Mutating a minibinder against a bacterial DUF5085 domain-containing protein

The target was a bacterial DUF5085 domain-containing protein: MKIQYKALSLLNLISITQIVKKEDWLLPAIALRNQVVHNGIYAVGPVLFKYQPLENEPEYGEYTYSVPVNERVKLGENSAYEYVDGLIIEEALSVRFNDEDGGIEEAYNLIHEFAEQHHIKLDNGFYHVCLDVYGDMWLDIYAPIIEVGETIK

The starting minibinder was: GLRIREDNFRTDKGSFDLVVIVRVRRKRATAYLVDLMDDIDDPPKLLGKVSGPAEEMTDPEFLAEYSARVIQ

Modelled complex:
């Protein structure tokens, strides 16, 4: 895994935030993408999710799953989903992670170590763009940068 | 890897638009049976989850039998 500086810009998102057992993180991502297609909504990009750890609940995390679609979708008043105009991350530390390579925590630790060494302050949470490469699941992981350079811890 | 199978099932209790999502990691896999729900406003519903050897969890005959058992 190699750290890179990247940006992420997505528009027209159908989004939902859930508390999910960490071992099952992939399920709601894939289910959402399939539901969007099943309802005749045109997805224009890969499904993605934001992960944030929970205090005192090591088996669970707060996951925000999103699918970029071609235009604003009308949602019911009581919809579990939210329409979001955009997700803009102007600068992030990024790694590409293969789901079959073991623990995703190693990728997070690598990002944090790099940020510590380079005096980079990161935002909370990690964003993951889910890529299907001939049946292999890859994640592009983004950690948004808040500050760079001479800023002290 | 990831494998996805979509089916429409009809039972005495109604019609289901189901997807089976199988996440394979090395020699193990987890199969999820999910109702996609007819309304975009309702999030997909997990009906069942089973883990085991990848060869079994990706077997179409096993998955058909498992799905039928869960939705009965």
């Amino acid at each position: 895994m190699k750290i890179q500086y990247k940006a992420l810009s997505l528009l027209n998102l159908i989004s939902i935030t859930q508390i999910v057992k960490k071992e099952d993180w992939l399920l709601p991502a894939i289910a959402l993408r399939n539901q969007v297609v099943h309802n005749g909504i045109y997805a224009v990009g890969p499904v993605l999710f934001k992960y944030q750890p929970l205090e005192n609940e090591p088996e669970y995390g707060e996951y925000t799953y999103s699918v970029p679609v071609n235009e604003r979708v009308k949602l019911g008043e009581n919809s579990a989903y939210e329409y979001v105009d955009g997700l803009i991350i102007e600068e992030a530390l990024s790694v590409r992670f293969n789901d079959e390579d073991g623990g995703i925590e190693e990728a997070y630790n690598l990002i944090h170590e790099f940020a510590e060494q380079h005096h980079i302050k990161l935002d909370n949470g990690f964003y993951h763009v889910c890529l299907d490469v001939y049946g292999d699941m890859w994640l592009d992981i983004y950690a948004p940068i808040i500050e760079v350079g001479e800023t002290i811890k | 890897g990831l494998r996805i199978r979509e089916d429409n099932f009809r039972t005495d209790k109604g019609s289901f638009d189901l997807v089976v999502i199988v996440r394979v990691r090395r020699k193990r896999a987890t199969a999820y049976l999910v109702d996609l729900m007819d309304d975009i406003d309702d999030p997909p519903k997990l009906l069942g989850k089973v883990s085991g050897p990848a060869e079994e969890m990706t077997d179409p005959e096993f998955l058909a039998e498992y799905s039928a058992r869960v939705i009965q």

None of these binders was made or tested, so every structure and outcome here is a prediction.

1. The first round combined D17S, I40F and K49E. Binder strand residue D17 lay against target H38, loop residue I40 nestled among target Q35, V36, N39 and I41, and strand residue K49 formed salt bridges with target E23 and D24. The modelled interface deteriorated sharply. S17 hydrogen-bonded to target H38 and F40 reached further, to target I14, L75 and Y81, but E49 lost contact. Placing an acid opposite an acidic patch was a likely cost, though it was not tested alone.

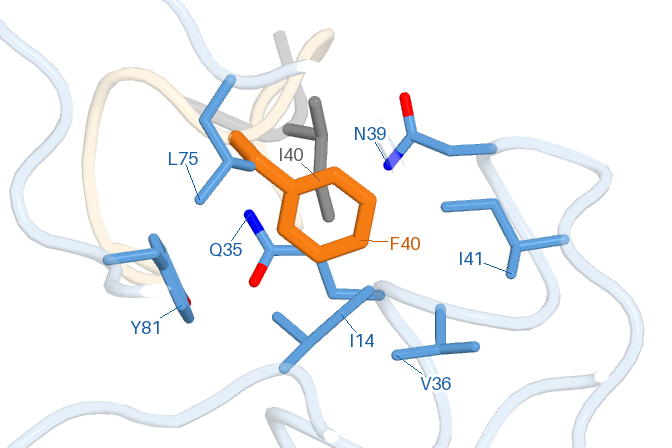
I40F among target Q35, V36, I41, L75 and Y81, with the old side chain gray, the new one orange and target residues blue. The close-ups each come from a single predicted structure, whose polar contacts are dashed; some don't hold up in repeat predictions, and the text doesn't count them.

2. Y32R replaced a tyrosine on the binder's third strand that hydrogen-bonded to target D24 and rested against D24 and L27. The predicted effect was strongly negative. The model could no longer place the binder reliably. Arginine might seem a good partner for an aspartate, but it probably could not replace the ring's fit against the target's leucine.

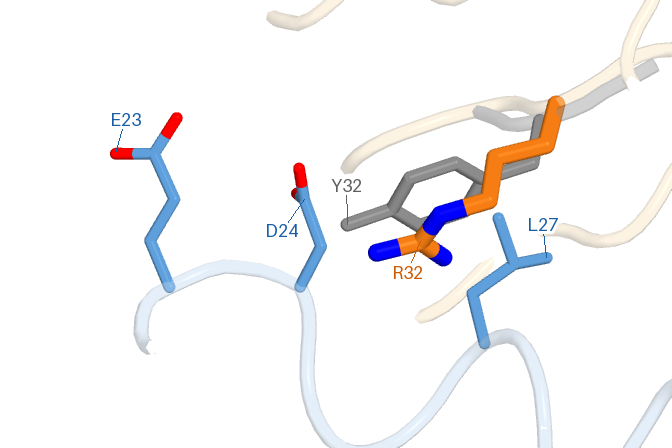
Y32R overlaid on the parent's pose, near target E23, D24 and L27.

3. Next came I21V, Y32F and D38S. Binder I21, on the second strand, touched target helix residues I30 and A31, Y32 met target D24 and L27, and loop residue D38 grazed target H38 and N39. By the model, this variant was far less likely to bind. It had no dependable pose to inspect. A shorter side chain at 21 and the loss of tyrosine's hydrogen-bonding hydroxyl may both have contributed.

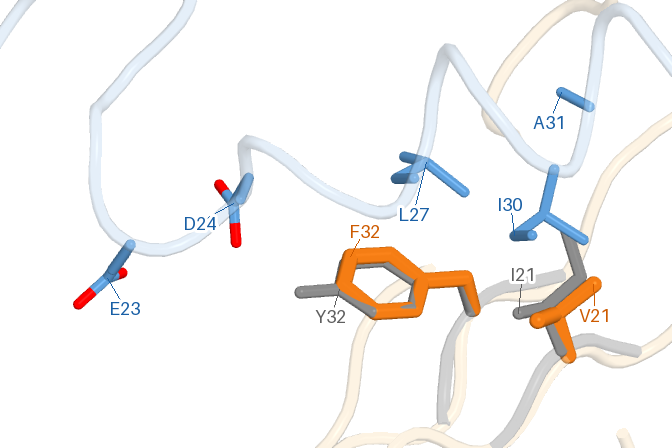
I21V and Y32F on the parent's pose, with target D24, L27, I30 and A31.

4. L36S, I40T and P44R all fell in the binder's long loop. L36 had leaned on target N34, Q35 and H38, I40 on target Q35, V36, N39 and I41, and P44 on target A31 and Q35. The set was computed to be highly unfavorable. No convincing complex emerged, plausibly because polar side chains had replaced much of the loop's nonpolar surface along the target helix.

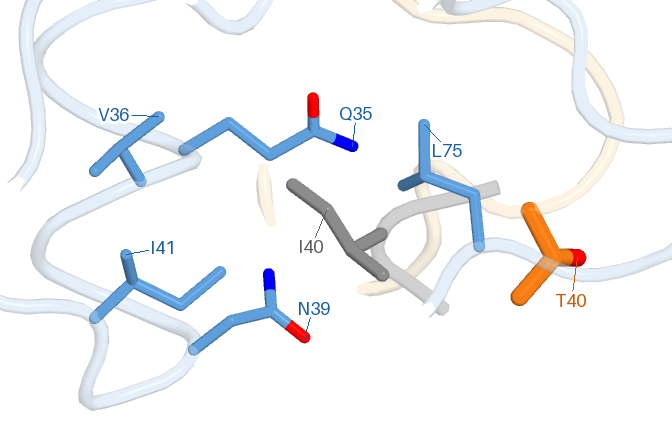
I40T on the parent's pose, amid target Q35, V36, N39, I41 and L75.

5. L36T alone changed the loop leucine that lay across target N34, Q35 and H38 and made a backbone hydrogen bond to Q35. The modelled interface deteriorated. T36 only brushed target Q35 and H38, suggesting that a short, branched threonine lacked the reach to cover this stretch of helix.

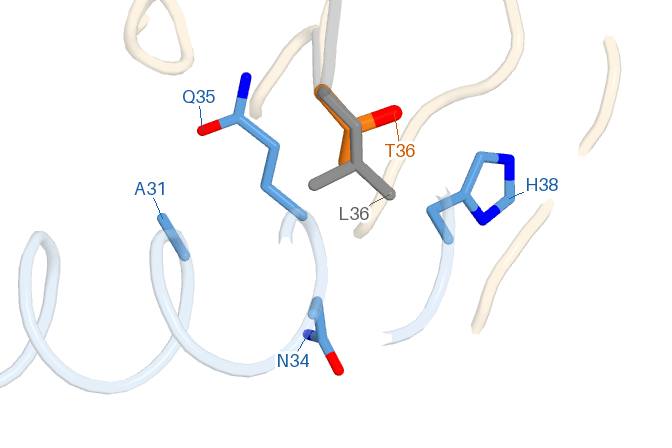
L36T beside target A31, N34, Q35 and H38.

6. This round tried I4F, R25K and Y32W. Binder I4, on the first strand, touched target I30, loop residue R25 hydrogen-bonded to the backbone of target D99, and Y32 sat on target D24 and L27. The predicted effect was negative. F4 added contact with target R33, but K25 hardly reached target D99, and W32 kept the packing without the hydrogen bond to target D24. The extra aromatic bulk apparently did not make up for the lost polar contacts.

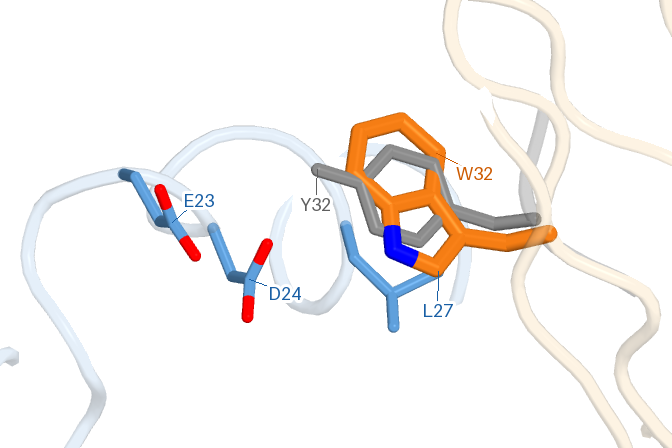
Y32W next to target E23, D24 and L27.

7. D42Q, P43A and P44A altered the end of the long loop. The backbone of binder D42 bonded to target Q35, P43 met target I16 and A80, and P44 met target A31 and Q35. The model judged binding much less likely and could not settle on a pose. Prolines restrict the backbone, so the alanines may have loosened the loop as well as reducing its packing.

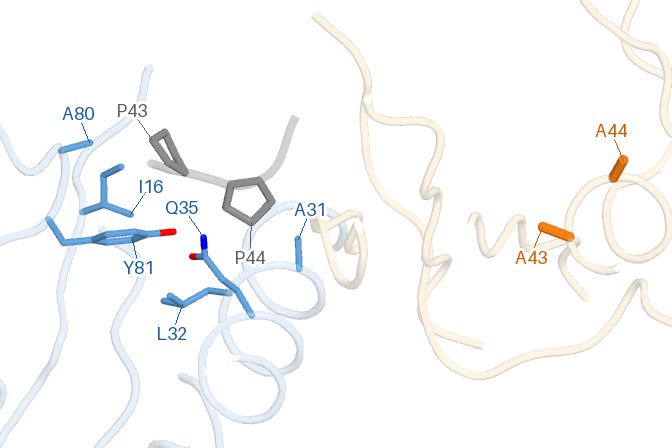
P43A and P44A on the parent's pose, near target I16, A31, Q35 and A80.

8. V24E, R25D and F62Y came together. In the binder's short loop, V24 skimmed target E100 and R25 bonded to the backbone of target D99, while helix residue F62 had no lasting target contact. The predicted effect was neutral, and the parent sequence stayed. None of the new residues held on to the target. Binder G1 shifted its backbone hydrogen bond from target E100 to D99, which may have offset the loss at 25.

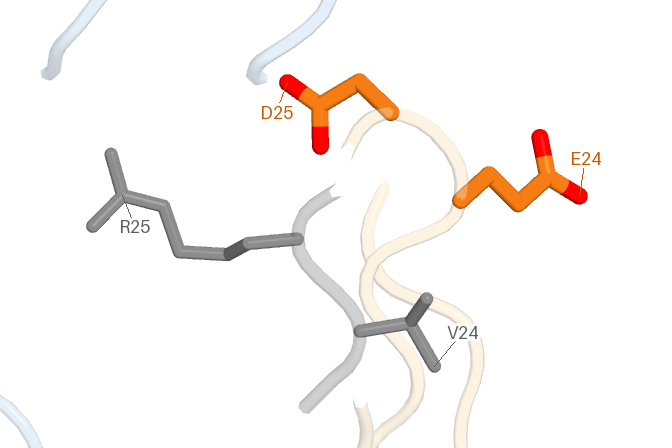
V24E and R25D, with the parent binder laid onto the variant's pose.

9. R23M replaced a second-strand arginine that formed a salt bridge with target D99, bonded to the backbone of target E23 and touched target W25 and L26. The modelled interface improved, and this became the parent sequence. M23 lay against target L26 and L27. A nonpolar side chain probably suited those leucines better, since a salt bridge does not always repay the cost of pulling a charge out of water.

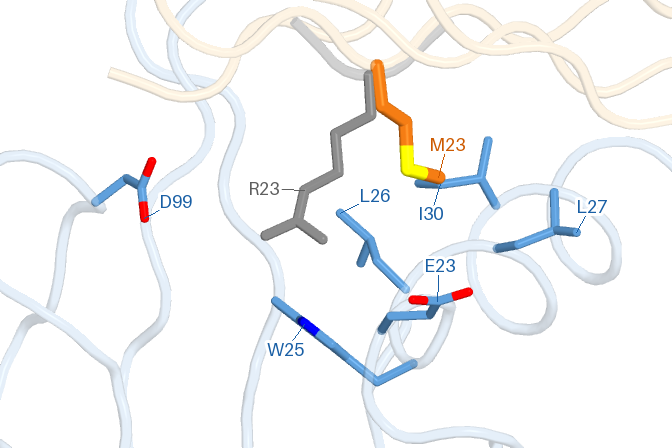
R23M with target E23, W25, L26, L27 and D99.

10. The next mutations were R3M, M37L and L46F. Binder R3, on the first strand, touched target G135 and paired with D136, loop residue M37 grazed target Q35, H38 and N39, and fourth-strand L46 met target L27. Together they were computed to be unfavorable. L37 gained backbone hydrogen bonds to target Q35 and N39, and F46 stayed on target L27. M3 could not keep the salt bridge, one possible cause among several shifted contacts.

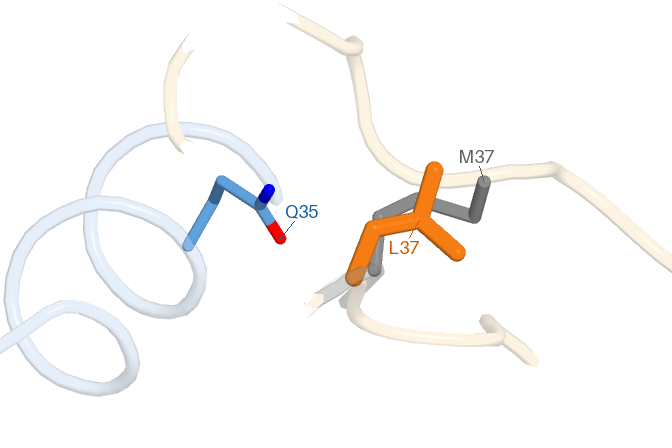
M37L beside target Q35.

11. I4V, R25G and D42R followed. In the parent, I4 touched target L26 and I30, R25 now formed a salt bridge with target D99, and the backbone of D42 bonded to target Q35. The variant was less likely to bind, by the model. V4 traded target L26 for M137, G25 lost contact, and R42 kept the backbone bond. Since R25 had been dispensable in round 8, albeit in another parent, the smaller side chain at 4 or the reversed charge at 42 may also have mattered.

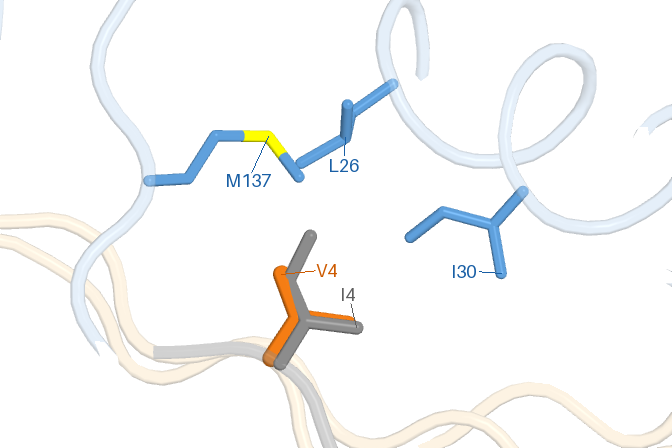
I4V among target L26, I30 and M137.

12. This round joined L2N, E6Q and M37F. On the binder's first strand, L2 met target M137 through both packing and backbone pairing, while E6 touched target I30, formed a salt bridge with R33 and hydrogen-bonded to N34. Binder M37 only skimmed the target helix. The predicted effect was strongly negative. N2 kept the backbone pairing but lay against target L26 instead, Q6 retained only the bond to target N34, and F37 gained backbone bonds to target Q35 and N39. A polar residue in the nonpolar surroundings of position 2 was a plausible culprit.

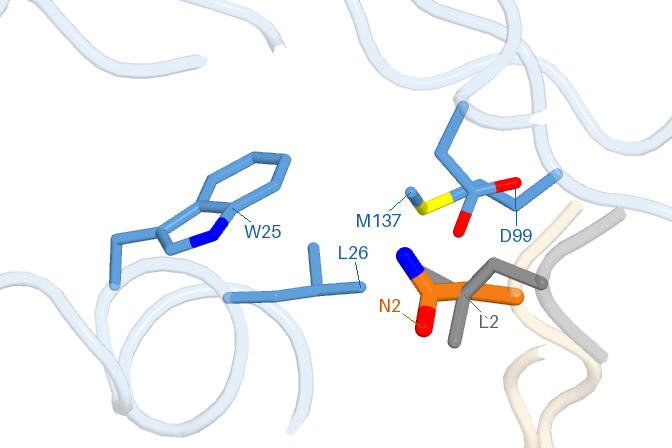
L2N near target W25, L26, D99 and M137.

13. Y32L, D39R and D41E were tried next. Binder Y32 sat on target D24 and L27, D39 brushed target Q35 and N39, and D41, also in the long loop, hydrogen-bonded to target G76, S79 and A80. The modelled interface deteriorated severely, leaving no trustworthy pose. Losing the tyrosine could account for that, though glutamate may also have been too long for the hydrogen bonds at 41.

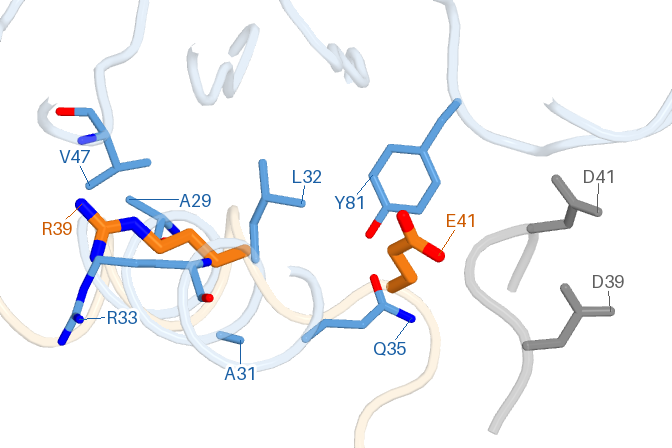
D39R and D41E on the parent's pose, with target A31, L32, R33, Q35 and Y81.

14. M23I, R26N and M37Q changed the strand methionine lying on target L26 and L27, a loop arginine with no stable partner, and the loop methionine grazing target Q35, H38 and N39. The combination was computed to be favorable and became the parent sequence. I23 touched target L26, N26 barely reached target D101, and Q37 made backbone bonds to target Q35 and N39. Binder L2 also gained target W25. The same backbone bonds had appeared in rounds 10 and 12, so the contacts did not clearly explain the gain.

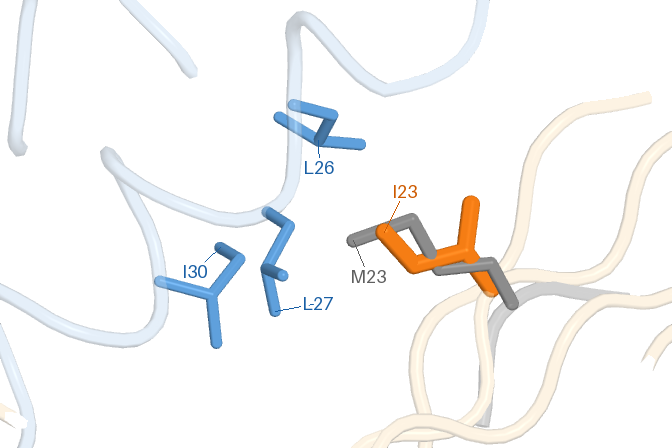
M23I beside target L26, L27 and I30.

15. Then came L2K, R3G and L46F. Binder L2 was tucked among target W25, L26, D99 and M137, R3 now only skimmed target G135 and D136, and L46 touched target L27. The model rated this variant less likely to bind. K2 contacted target E100 and D136 instead and lost the backbone pairing with M137, while G3 and F46 changed little in their contacts. As in round 12, position 2 seemed to prefer a hydrophobic residue, although glycine may also have weakened the strand.

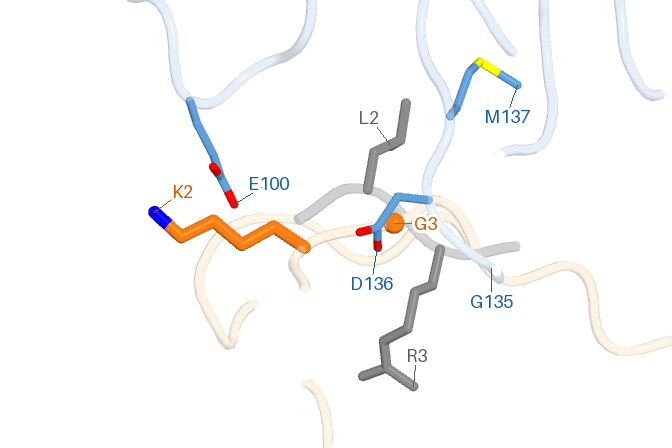
L2K and R3G near target E100, G135, D136 and M137, with the parent binder laid onto the variant's pose.

16. V34I enlarged a valine on the binder's third strand that just reached target L27. The modelled interface was essentially unchanged in quality, and the mutation was not kept. I34 made fuller contact with that leucine, which perhaps added little because binder I21, Y32 and L46 already covered it.

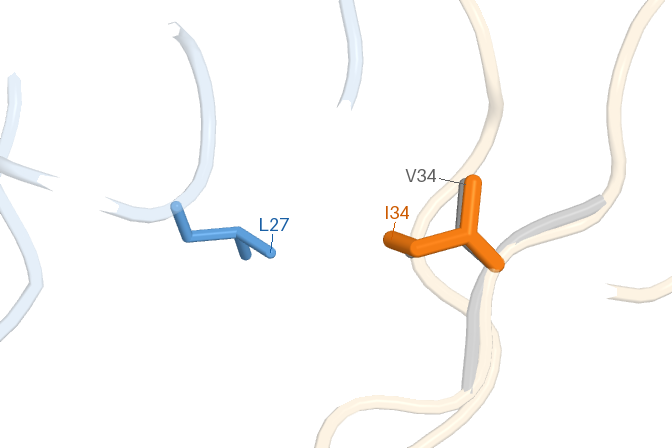
V34I next to target L27.

17. I21M, I23D and N26R were combined. Binder I21 rested on target L27, I30 and A31, I23 touched target L26, and N26 lay at the edge of target D101. The predicted effect was negative. M21 shifted onto target L26 and L27, R26 found no steady partner, and D23 sat close to target D99. Repulsion between those acids, along with lost nonpolar packing, was the likeliest reason.

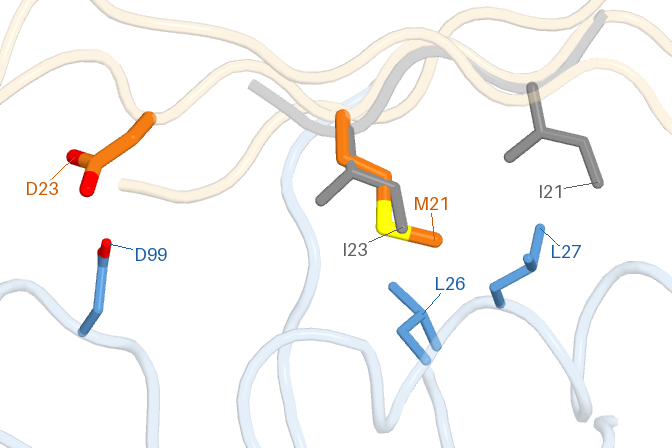
I21M and I23D near target L26, L27 and D99, with the parent binder laid onto the variant's pose.

18. N26R alone restored the original loop residue where asparagine had grazed target D101. It was computed to be neutral, so the parent sequence kept N26. R26 merely brushed target D99. This suggested that the other mutations in rounds 14 and 17 had driven those outcomes.

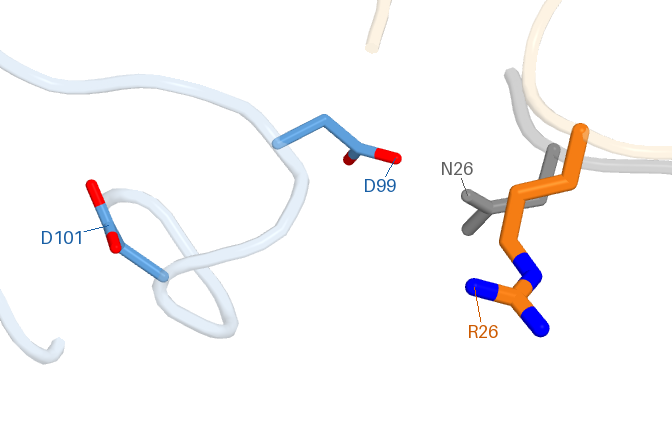
N26R with target D99 and D101.

19. This round brought E6Q, D17L and D41N. Binder E6 contacted target I30, R33 and N34, D17 lay against target H38, and D41 touched target L75 and hydrogen-bonded to G76, S79 and A80. The modelled interface improved, and all three mutations were kept. Q6 gave up the salt bridge to target R33 but held I30 and N34, L17 settled on target N34, and N41 preserved the hydrogen bonds. Binder G1 and I4 gained backbone pairing with target D99 and G135, and R3 a salt bridge to target D136, while I21 lost its earlier packing. Shedding negative charge may have suited this acid-rich site, but no mutation was isolated.

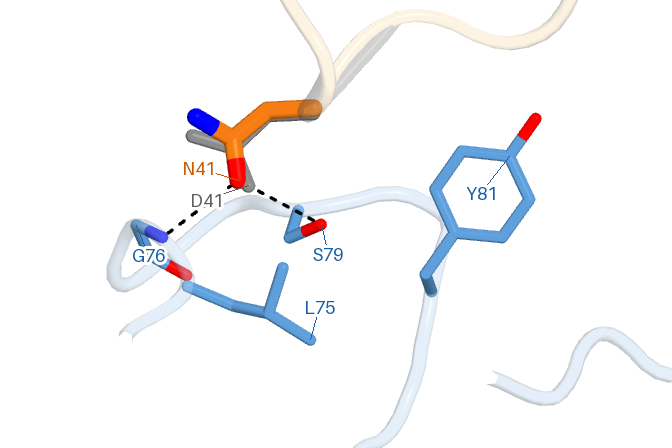
D41N among target L75, G76, S79 and Y81.

The best design came from round 19 and carried E6Q, D17L, R23I, R26N, M37Q and D41N. Its interface was confidently modelled, and it was predicted to be far more likely to bind than the start.

Its sequence was: GLRIRQDNFRTDKGSFLLVVIVIVRNKRATAYLVDLQDDINDPPKLLGKVSGPAEEMTDPEFLAEYSARVIQ

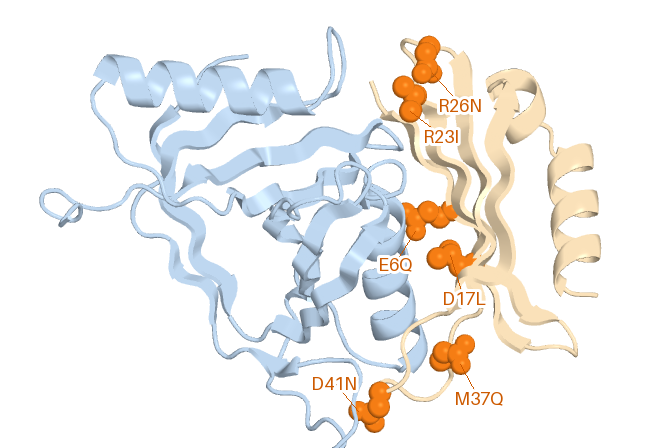
The whole final complex, with the target pale blue, the binder pale orange and side chains that differ from the start as orange spheres.

The predictions favored a binder that covered the target helix around L26, L27, I30 and A31 with nonpolar side chains, supplied here by binder I4, V19, I21, P44 and L46. Position 23 did better with methionine than arginine, and isoleucine was carried forward, though it had no steady contact in the final model. Binder Y32 offered both a ring for target L27 and a hydroxyl for target D24, and every variant that replaced it fared worse. Nearby, binder K49 supplied a positive charge for target E23 and D24.

On either side of that patch, the model favored backbone hydrogen bonds supported by well-fitting side chains. The binder's first strand paired with target G135 and M137, with a hydrophobic L2 against target W25 and a positive R3 beside target D136. The long loop did best with aliphatic L36 and I40, prolines at 43 and 44, and a short hydrogen-bonding residue at 41 for target G76 and S79. Uncharged residues at 6, 17 and 41 were favored as a group.

The predictions argued against acids at binder positions 23 and 49, polar residues at 2 and 36, and removing the loop prolines, although most of that evidence came from combined mutations. The changes tried at binder positions 24, 26, 34 and 62 appeared to matter little.